Biochemist: The target is a DUF2750 domain-containing protein from Paenibacillaceae.

Target sequence: MFEECMDALGDNTRIYSLDESVRVIARLVFSFPFTNWGSIDWNSVERKIAIHDVDEIRKLDEFENENELLIIWDEMNLPVVESTLEKILNHFDDVEAVGFNTWIVNMEMNKLIEISHDGRITFGKYDGN

Starting minibinder: LDELFNSPEEDEILEKLRQILKDSGKFTDEEIDEMIKNARDDPEFPQLIAIILRNVKGIDPKEEAAKGVGPLTLVAKVLN

The predicted pose of the binder on its target:
Amino acid sequence: MFEECMDALGDNTRIYSLDESVRVIARLVFSFPFTNWGSIDWNSVERKIAIHDVDEIRKLDEFENENELLIIWDEMNLPVVESTLEKILNHFDDVEAVGFNTWIVNMEMNKLIEISHDGRITFGKYDGN
Amino acid sequence: LDELFNSPEEDEILEKLRQILKDSGKFTDEEIDEMIKNARDDPEFPQLIAIILRNVKGIDPKEEAAKGVGPLTLVAKVLN
Repeated sequence: MFEECMDALGDNTRIYSLDESVRVIARLVFSFPFTNWGSIDWNSVERKIAIHDVDEIRKLDEFENENELLIIWDEMNLPVVESTLEKILNHFDDVEAVGFNTWIVNMEMNKLIEISHDGRITFGKYDGN
Repeated sequence: LDELFNSPEEDEILEKLRQILKDSGKFTDEEIDEMIKNARDDPEFPQLIAIILRNVKGIDPKEEAAKGVGPLTLVAKVLN
């Protein structure tokens, strides 16, 4: 699953160390309204879109100027991974298959895609500062 | 990568963790200062998270991992 995903994402993929991964996760949890059960409280997010098809993400201008995105799986022993929007979308099934829940977030930590284990995909913008 | 970790947001996270440690009543101010200082250094940040889980939240991260609880959920329990 993870190795197949890394093969699919290809050469421009960066795998973070354990320390880097935990720091990213802390930043993510700090920046978005996560519950104690590891999901976003979407009732706290005003600007959100339910995604029914991956191609809807391609049409979002919100990531147009983002070069690198972070992929986070809530699974022990899995690192945070850095890739590009284009590669993530072209291999979305491989990314989704790795873990239980998956988040794709920009470096500023204000735009996020949550891929829930039940198959729901939500895009949101949040500024918790 | 350095931009992610040397940002004002990282300082806010560490100050939140400092306050959690202080409110627990289980550590001296000197111990807390040392823990926060060490957490800025690689690889000491995951150790601070584990210390808070065990000593403040009463959560053994090894036991939770054996149940399939992931690191994001554990960090959420620390910060919330």

All structures and binding outcomes here are computed predictions, not measurements.

The binder's Asp42 lies against target Asp19. How does swapping it to Trp change binding?

Structural biologist: It leaves predicted binding about as is, so the starting design remains the incumbent. Trp still touches Asp19, and removing the like-charge pairing apparently buys little.

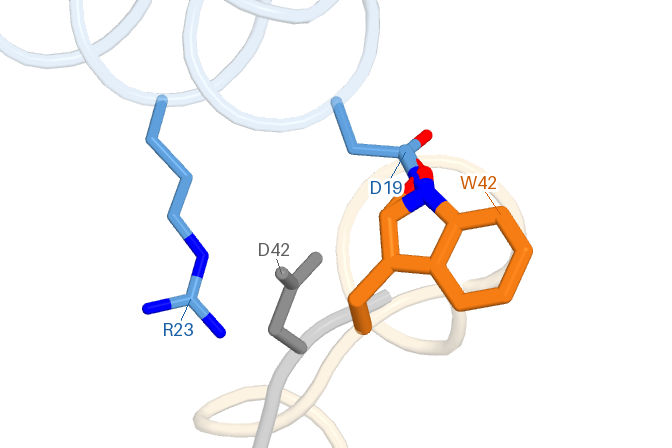
Asp42 to Trp beside target Asp19 and Arg23, with the old side chain gray, the new one orange and target residues blue. Each close-up shows one of several predicted models, with close polar atoms joined by dashes; a bond that most other predictions lack is treated as absent in the text.

Biochemist: Pro71 contacts target Ile25, Asp74, Glu75 and Met76. Would Pro71 to Met bind any differently?

Structural biologist: Yes, far more strongly in the prediction, making this variant the incumbent. Met touches target Val22, Ile25 and Met76, while its backbone hydrogen-bonds to Asp74 and Glu75. Replacing proline frees a backbone NH and extends the hydrophobic reach, and both probably help.

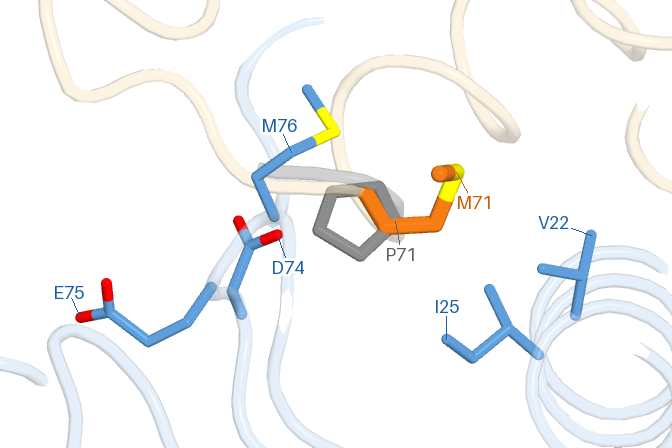
Pro71 to Met with target Val22, Ile25, Asp74, Glu75 and Met76.

Biochemist: Val69 grazes target Met76, and Leu79 rests on target Ala26 and Val29. How do Val69 to Met and Leu79 to Lys together affect recognition?

Structural biologist: Predicted recognition suffers badly, and no reliable complex emerges. A charge on that hydrophobic patch may be costly, but neither swap is isolated.

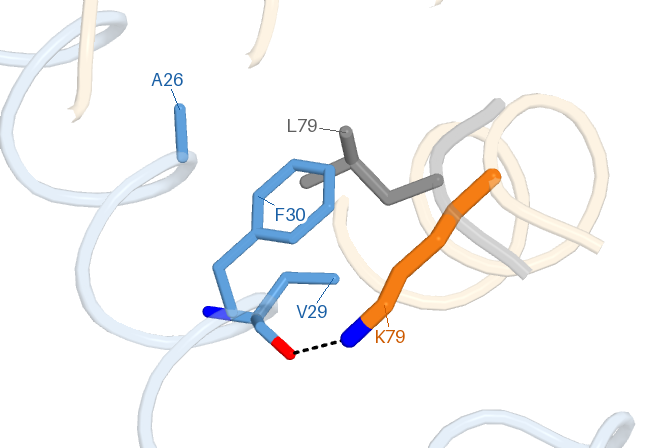
Leu79 to Lys with target Ala26, Val29 and Phe30.

Biochemist: Leu72 nestles among target Ile25, Val29, Phe34 and Trp103, near Asp74. What does Leu72 to Asp do?

Structural biologist: It sharply erodes predicted binding, leaving the binder's placement uncertain. Burying a carboxylate in a greasy pocket beside another acid is probably expensive.

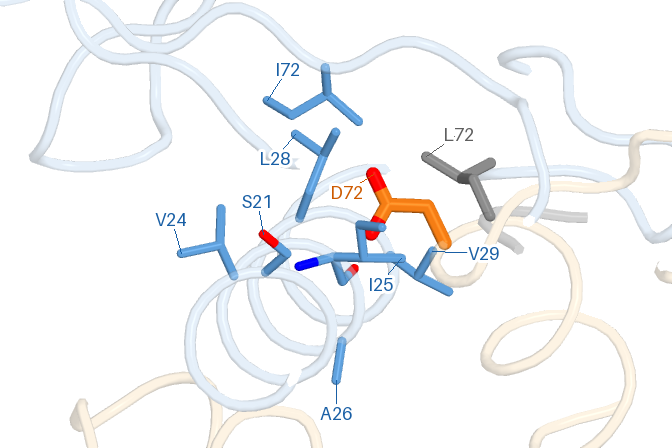
Leu72 to Asp, overlaid on the earlier pose, with target Ile25, Leu28 and Val29.

Biochemist: Phe45 covers target Val22, Arg23 and Ala26, and its backbone bonds to Asp19. Would Phe45 to His alter binding?

Structural biologist: Yes, it is expected to be much weaker, with no trustworthy docking. The smaller, more polar ring likely covers this target helix poorly.

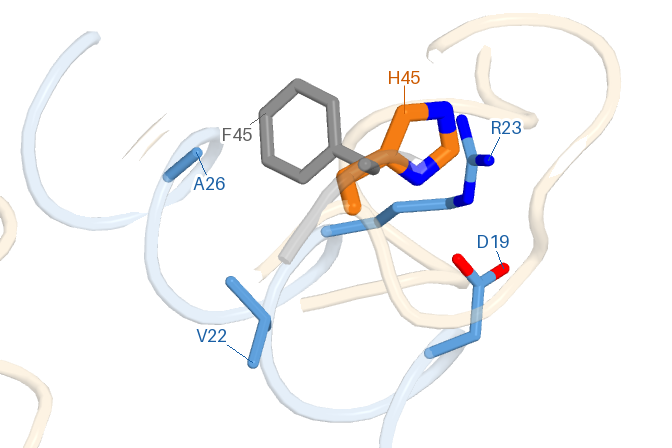
Phe45 to His, overlaid on the earlier pose, with target Asp19, Val22, Arg23 and Ala26.

Biochemist: Ile49, in the binder's fourth helix, just brushes target Val22. Can you help me understand Ile49 to Trp?

Structural biologist: Modelled recognition suffers greatly. Trp reaches target Val22 and Ala26, but binder Met71 loses Val22 and binder Phe45 loses its bond to Asp19. The bulky ring may crowd its neighbours.

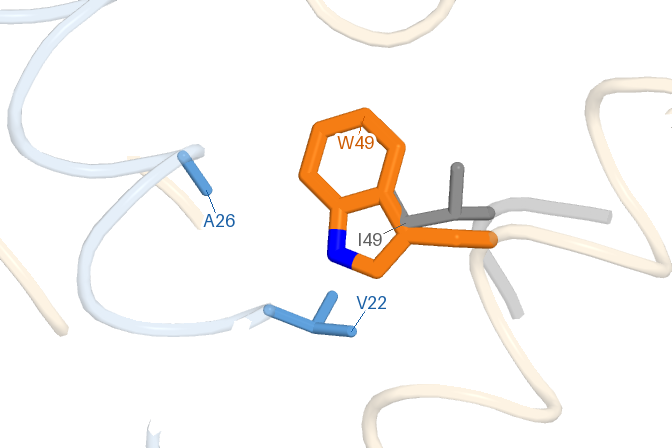
Ile49 to Trp with target Val22 and Ala26.

Biochemist: Pro46 sits against target Leu18, Asp19 and Val22. How does Pro46 to Lys change binding?

Structural biologist: It erodes computed binding severely, and the complex becomes uncertain. Proline's compact ring probably both fits this surface and shapes the start of the binder's helix.

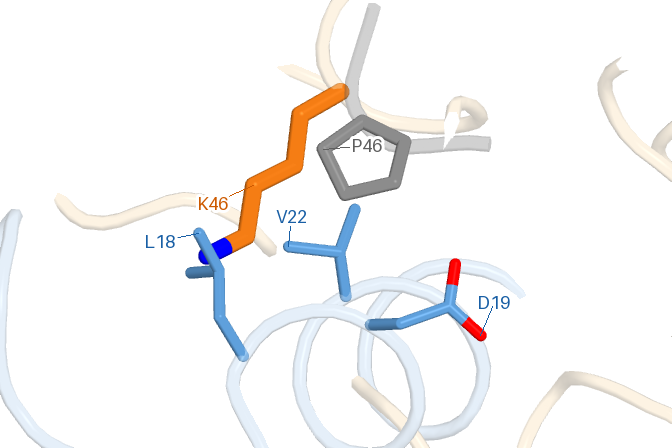
Pro46 to Lys, overlaid on the earlier pose, with target Leu18, Asp19 and Val22.

Biochemist: The loop residue Gly70 skims target Asp74, Glu75 and Met76. Would Gly70 to Leu bind differently?

Structural biologist: Yes, far more weakly by prediction, without a dependable binding mode. The loop may need glycine's flexibility, or lack room for a side chain.

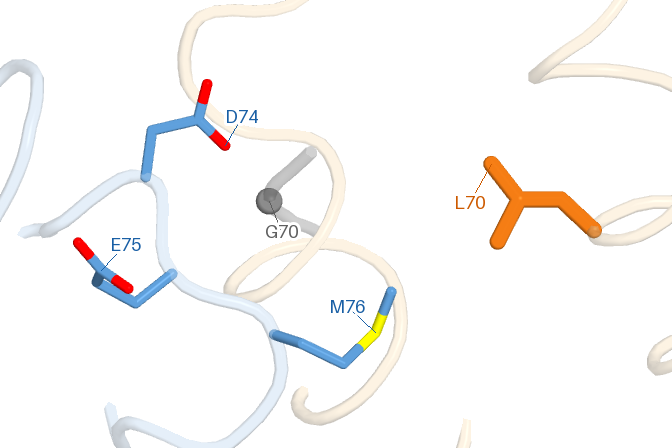
Gly70 to Leu, overlaid on the earlier pose, with target Asp74, Glu75 and Met76.

Biochemist: In the incumbent's first helix, Leu4 touches target Met107 and Met109. What does Leu4 to Phe mean for recognition?

Structural biologist: Predicted recognition improves, and this becomes the incumbent. Phe keeps both methionines and adds target Val24 and Arg27, with hydrogen bonds to Arg27 from its backbone and from binder Ser7. The larger ring seems to fill this patch better.

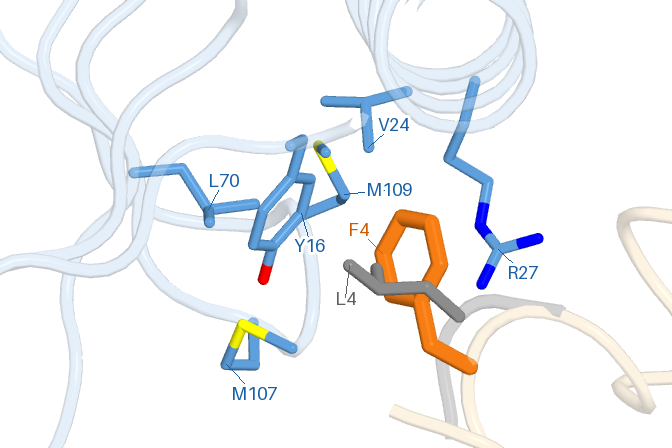
Leu4 to Phe with target Val24, Arg27, Met107 and Met109.

Biochemist: Ala65 meets target Met76, and Val75 meets target Ile25, Ala26 and Val29. What do Ala65 to Lys and Val75 to Ile do together?

Structural biologist: They erode predicted binding. Both positions keep their partners, but the binder loses backbone bonds to target Arg23 and Glu75. Extra bulk at either site might disturb the fit.

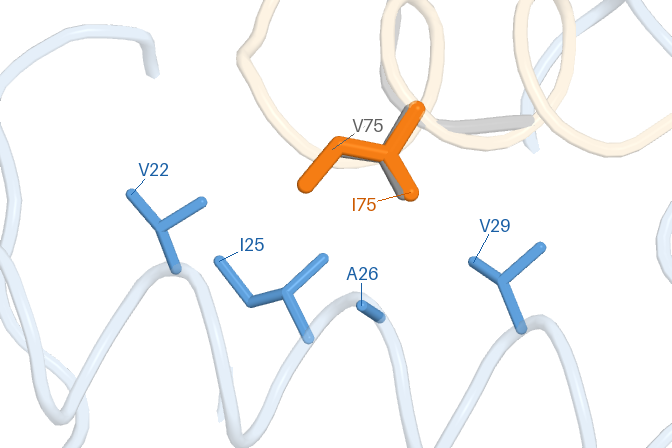
Val75 to Ile with target Val22, Ile25, Ala26 and Val29.

Biochemist: Ser7 hydrogen-bonds to target Arg27, while Ala65 touches target Met76. Would Ser7 to Glu with Ala65 to Gly make a difference?

Structural biologist: Yes, modelled binding is much weaker. Neither new residue holds a contact, the binder shifts, and its Phe4 loses packing against target Arg27 and Met107. The lost bond or a glycine-loosened helix could be responsible.

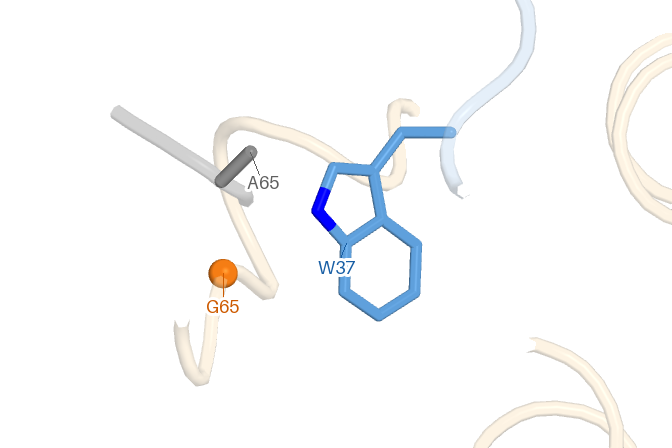
Ala65 to Gly, with the old binder overlaid on the new pose and target Trp37 drawn.

Biochemist: Glu44, in a binder loop, hardly reaches target Asp19. How does Glu44 to Gln affect recognition?

Structural biologist: Recognition is predicted to suffer. Gln is just as peripheral, and binder Lys16 gains contact with target Phe30, so the contacts don't explain the decline.

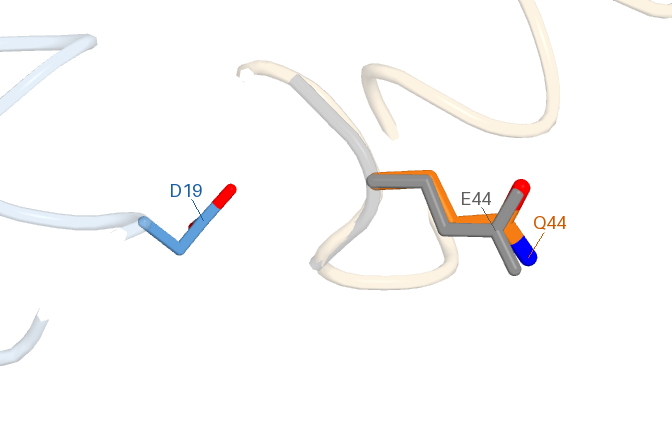
Glu44 to Gln with target Asp19.

Biochemist: Asn6 has no stable target contact, while Leu72 fills the pocket around target Phe34 and Trp103. How do Asn6 to Lys and Leu72 to Val change binding?

Structural biologist: They leave predicted binding essentially as is, and the incumbent stays. Lys remains off the interface. Val loses target Leu28, Val29 and Gly38 but keeps Ile25, Phe34, Trp103 and the backbone bond to Asp74. That may suffice, perhaps helped by a new salt bridge from binder Asp42 to target Arg23.

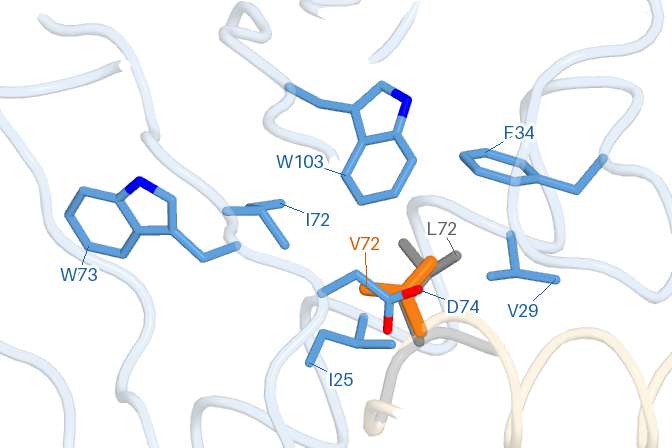
Leu72 to Val with target Ile25, Val29, Phe34, Asp74 and Trp103.

Biochemist: Ile51, in the binder's fourth helix, has no lasting contact with the target. Would Ile51 to Thr bind any differently?

Structural biologist: Yes, far more weakly in the model. Thr also stays off the target, yet binder Met71 loses its backbone bond to Glu75. Ile may support the binder's own fold.

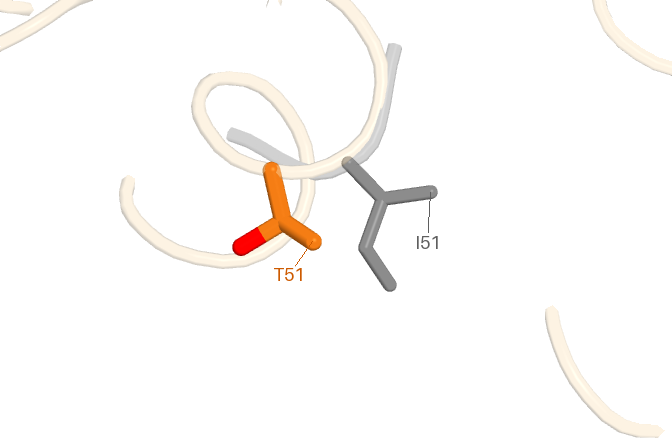
Ile51 to Thr, with the old binder overlaid on the new pose and no target residue close enough to draw.

Biochemist: Pro43 leans on target Asp19, which Glu44 only grazes. What happens to recognition with Pro43 to Gly plus Glu44 to Gln?

Structural biologist: Predicted recognition improves, and both swaps join the incumbent. Both residues only skim Asp19. Binder Glu10 gains a salt bridge to target Arg27, and binder Phe5 replaces Ala39 in backbone bonding to target Arg23. Since Gln44 alone fares worse, Gly43 seems to matter, by itself or with Gln44, perhaps by relaxing the loop.

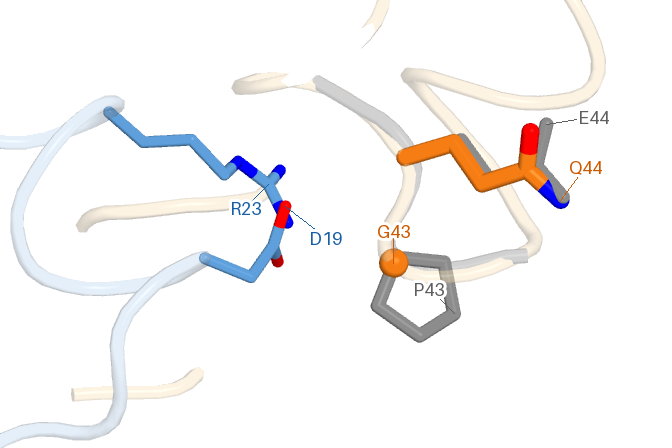
Pro43 to Gly and Glu44 to Gln with target Asp19 and Arg23.

Biochemist: Leu72 still occupies its hydrophobic pocket, with its backbone bonded to target Asp74. What does Leu72 to Asn do?

Structural biologist: It greatly erodes predicted binding. Asn retains only target Trp103, and binder positions 71 to 73 lose their backbone bonds to Asp74. Even an uncharged polar group appears ill-suited here.

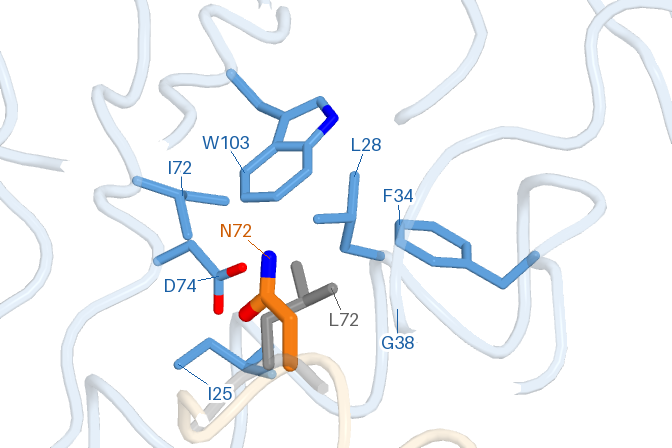
Leu72 to Asn with target Ile25, Leu28, Phe34, Asp74 and Trp103.

Biochemist: Which variant comes out best overall?

Structural biologist: The one combining Leu4 to Phe, Pro43 to Gly, Glu44 to Gln and Pro71 to Met. It is predicted to bind far better than the start, with a confidently modelled interface.

Its sequence: LDEFFNSPEEDEILEKLRQILKDSGKFTDEEIDEMIKNARDDGQFPQLIAIILRNVKGIDPKEEAAKGVGMLTLVAKVLN

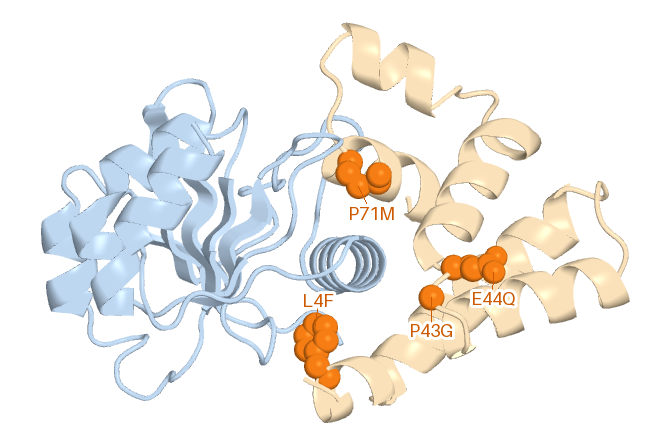
The final complex, with the target pale blue, the binder pale orange and side chains that differ from the start as orange spheres.

Biochemist: So what does this target want from a binder?

Structural biologist: The predictions favor hydrophobic cover along the target helix from Val22 to Phe30, supplied by binder Phe4, Phe5, Ile13, Phe45, Pro46, Met71, Val75 and Leu79. Position 72 needs a nonpolar side chain for the pocket at target Phe34 and Trp103: Leu fits, and Val seems tolerable.

Around that core, they favor backbone bonds from binder positions 71 to 73 to target Asp74 and Glu75, and polar partners such as binder Ser7 and Glu10 for the target's arginines. They also favor keeping the binder's Gly70 and Ile51, despite scant contact, and Gly43 alongside Gln44. They argue against polar replacements at 45, 46, 51 and 72, and against added bulk at 49 and 70.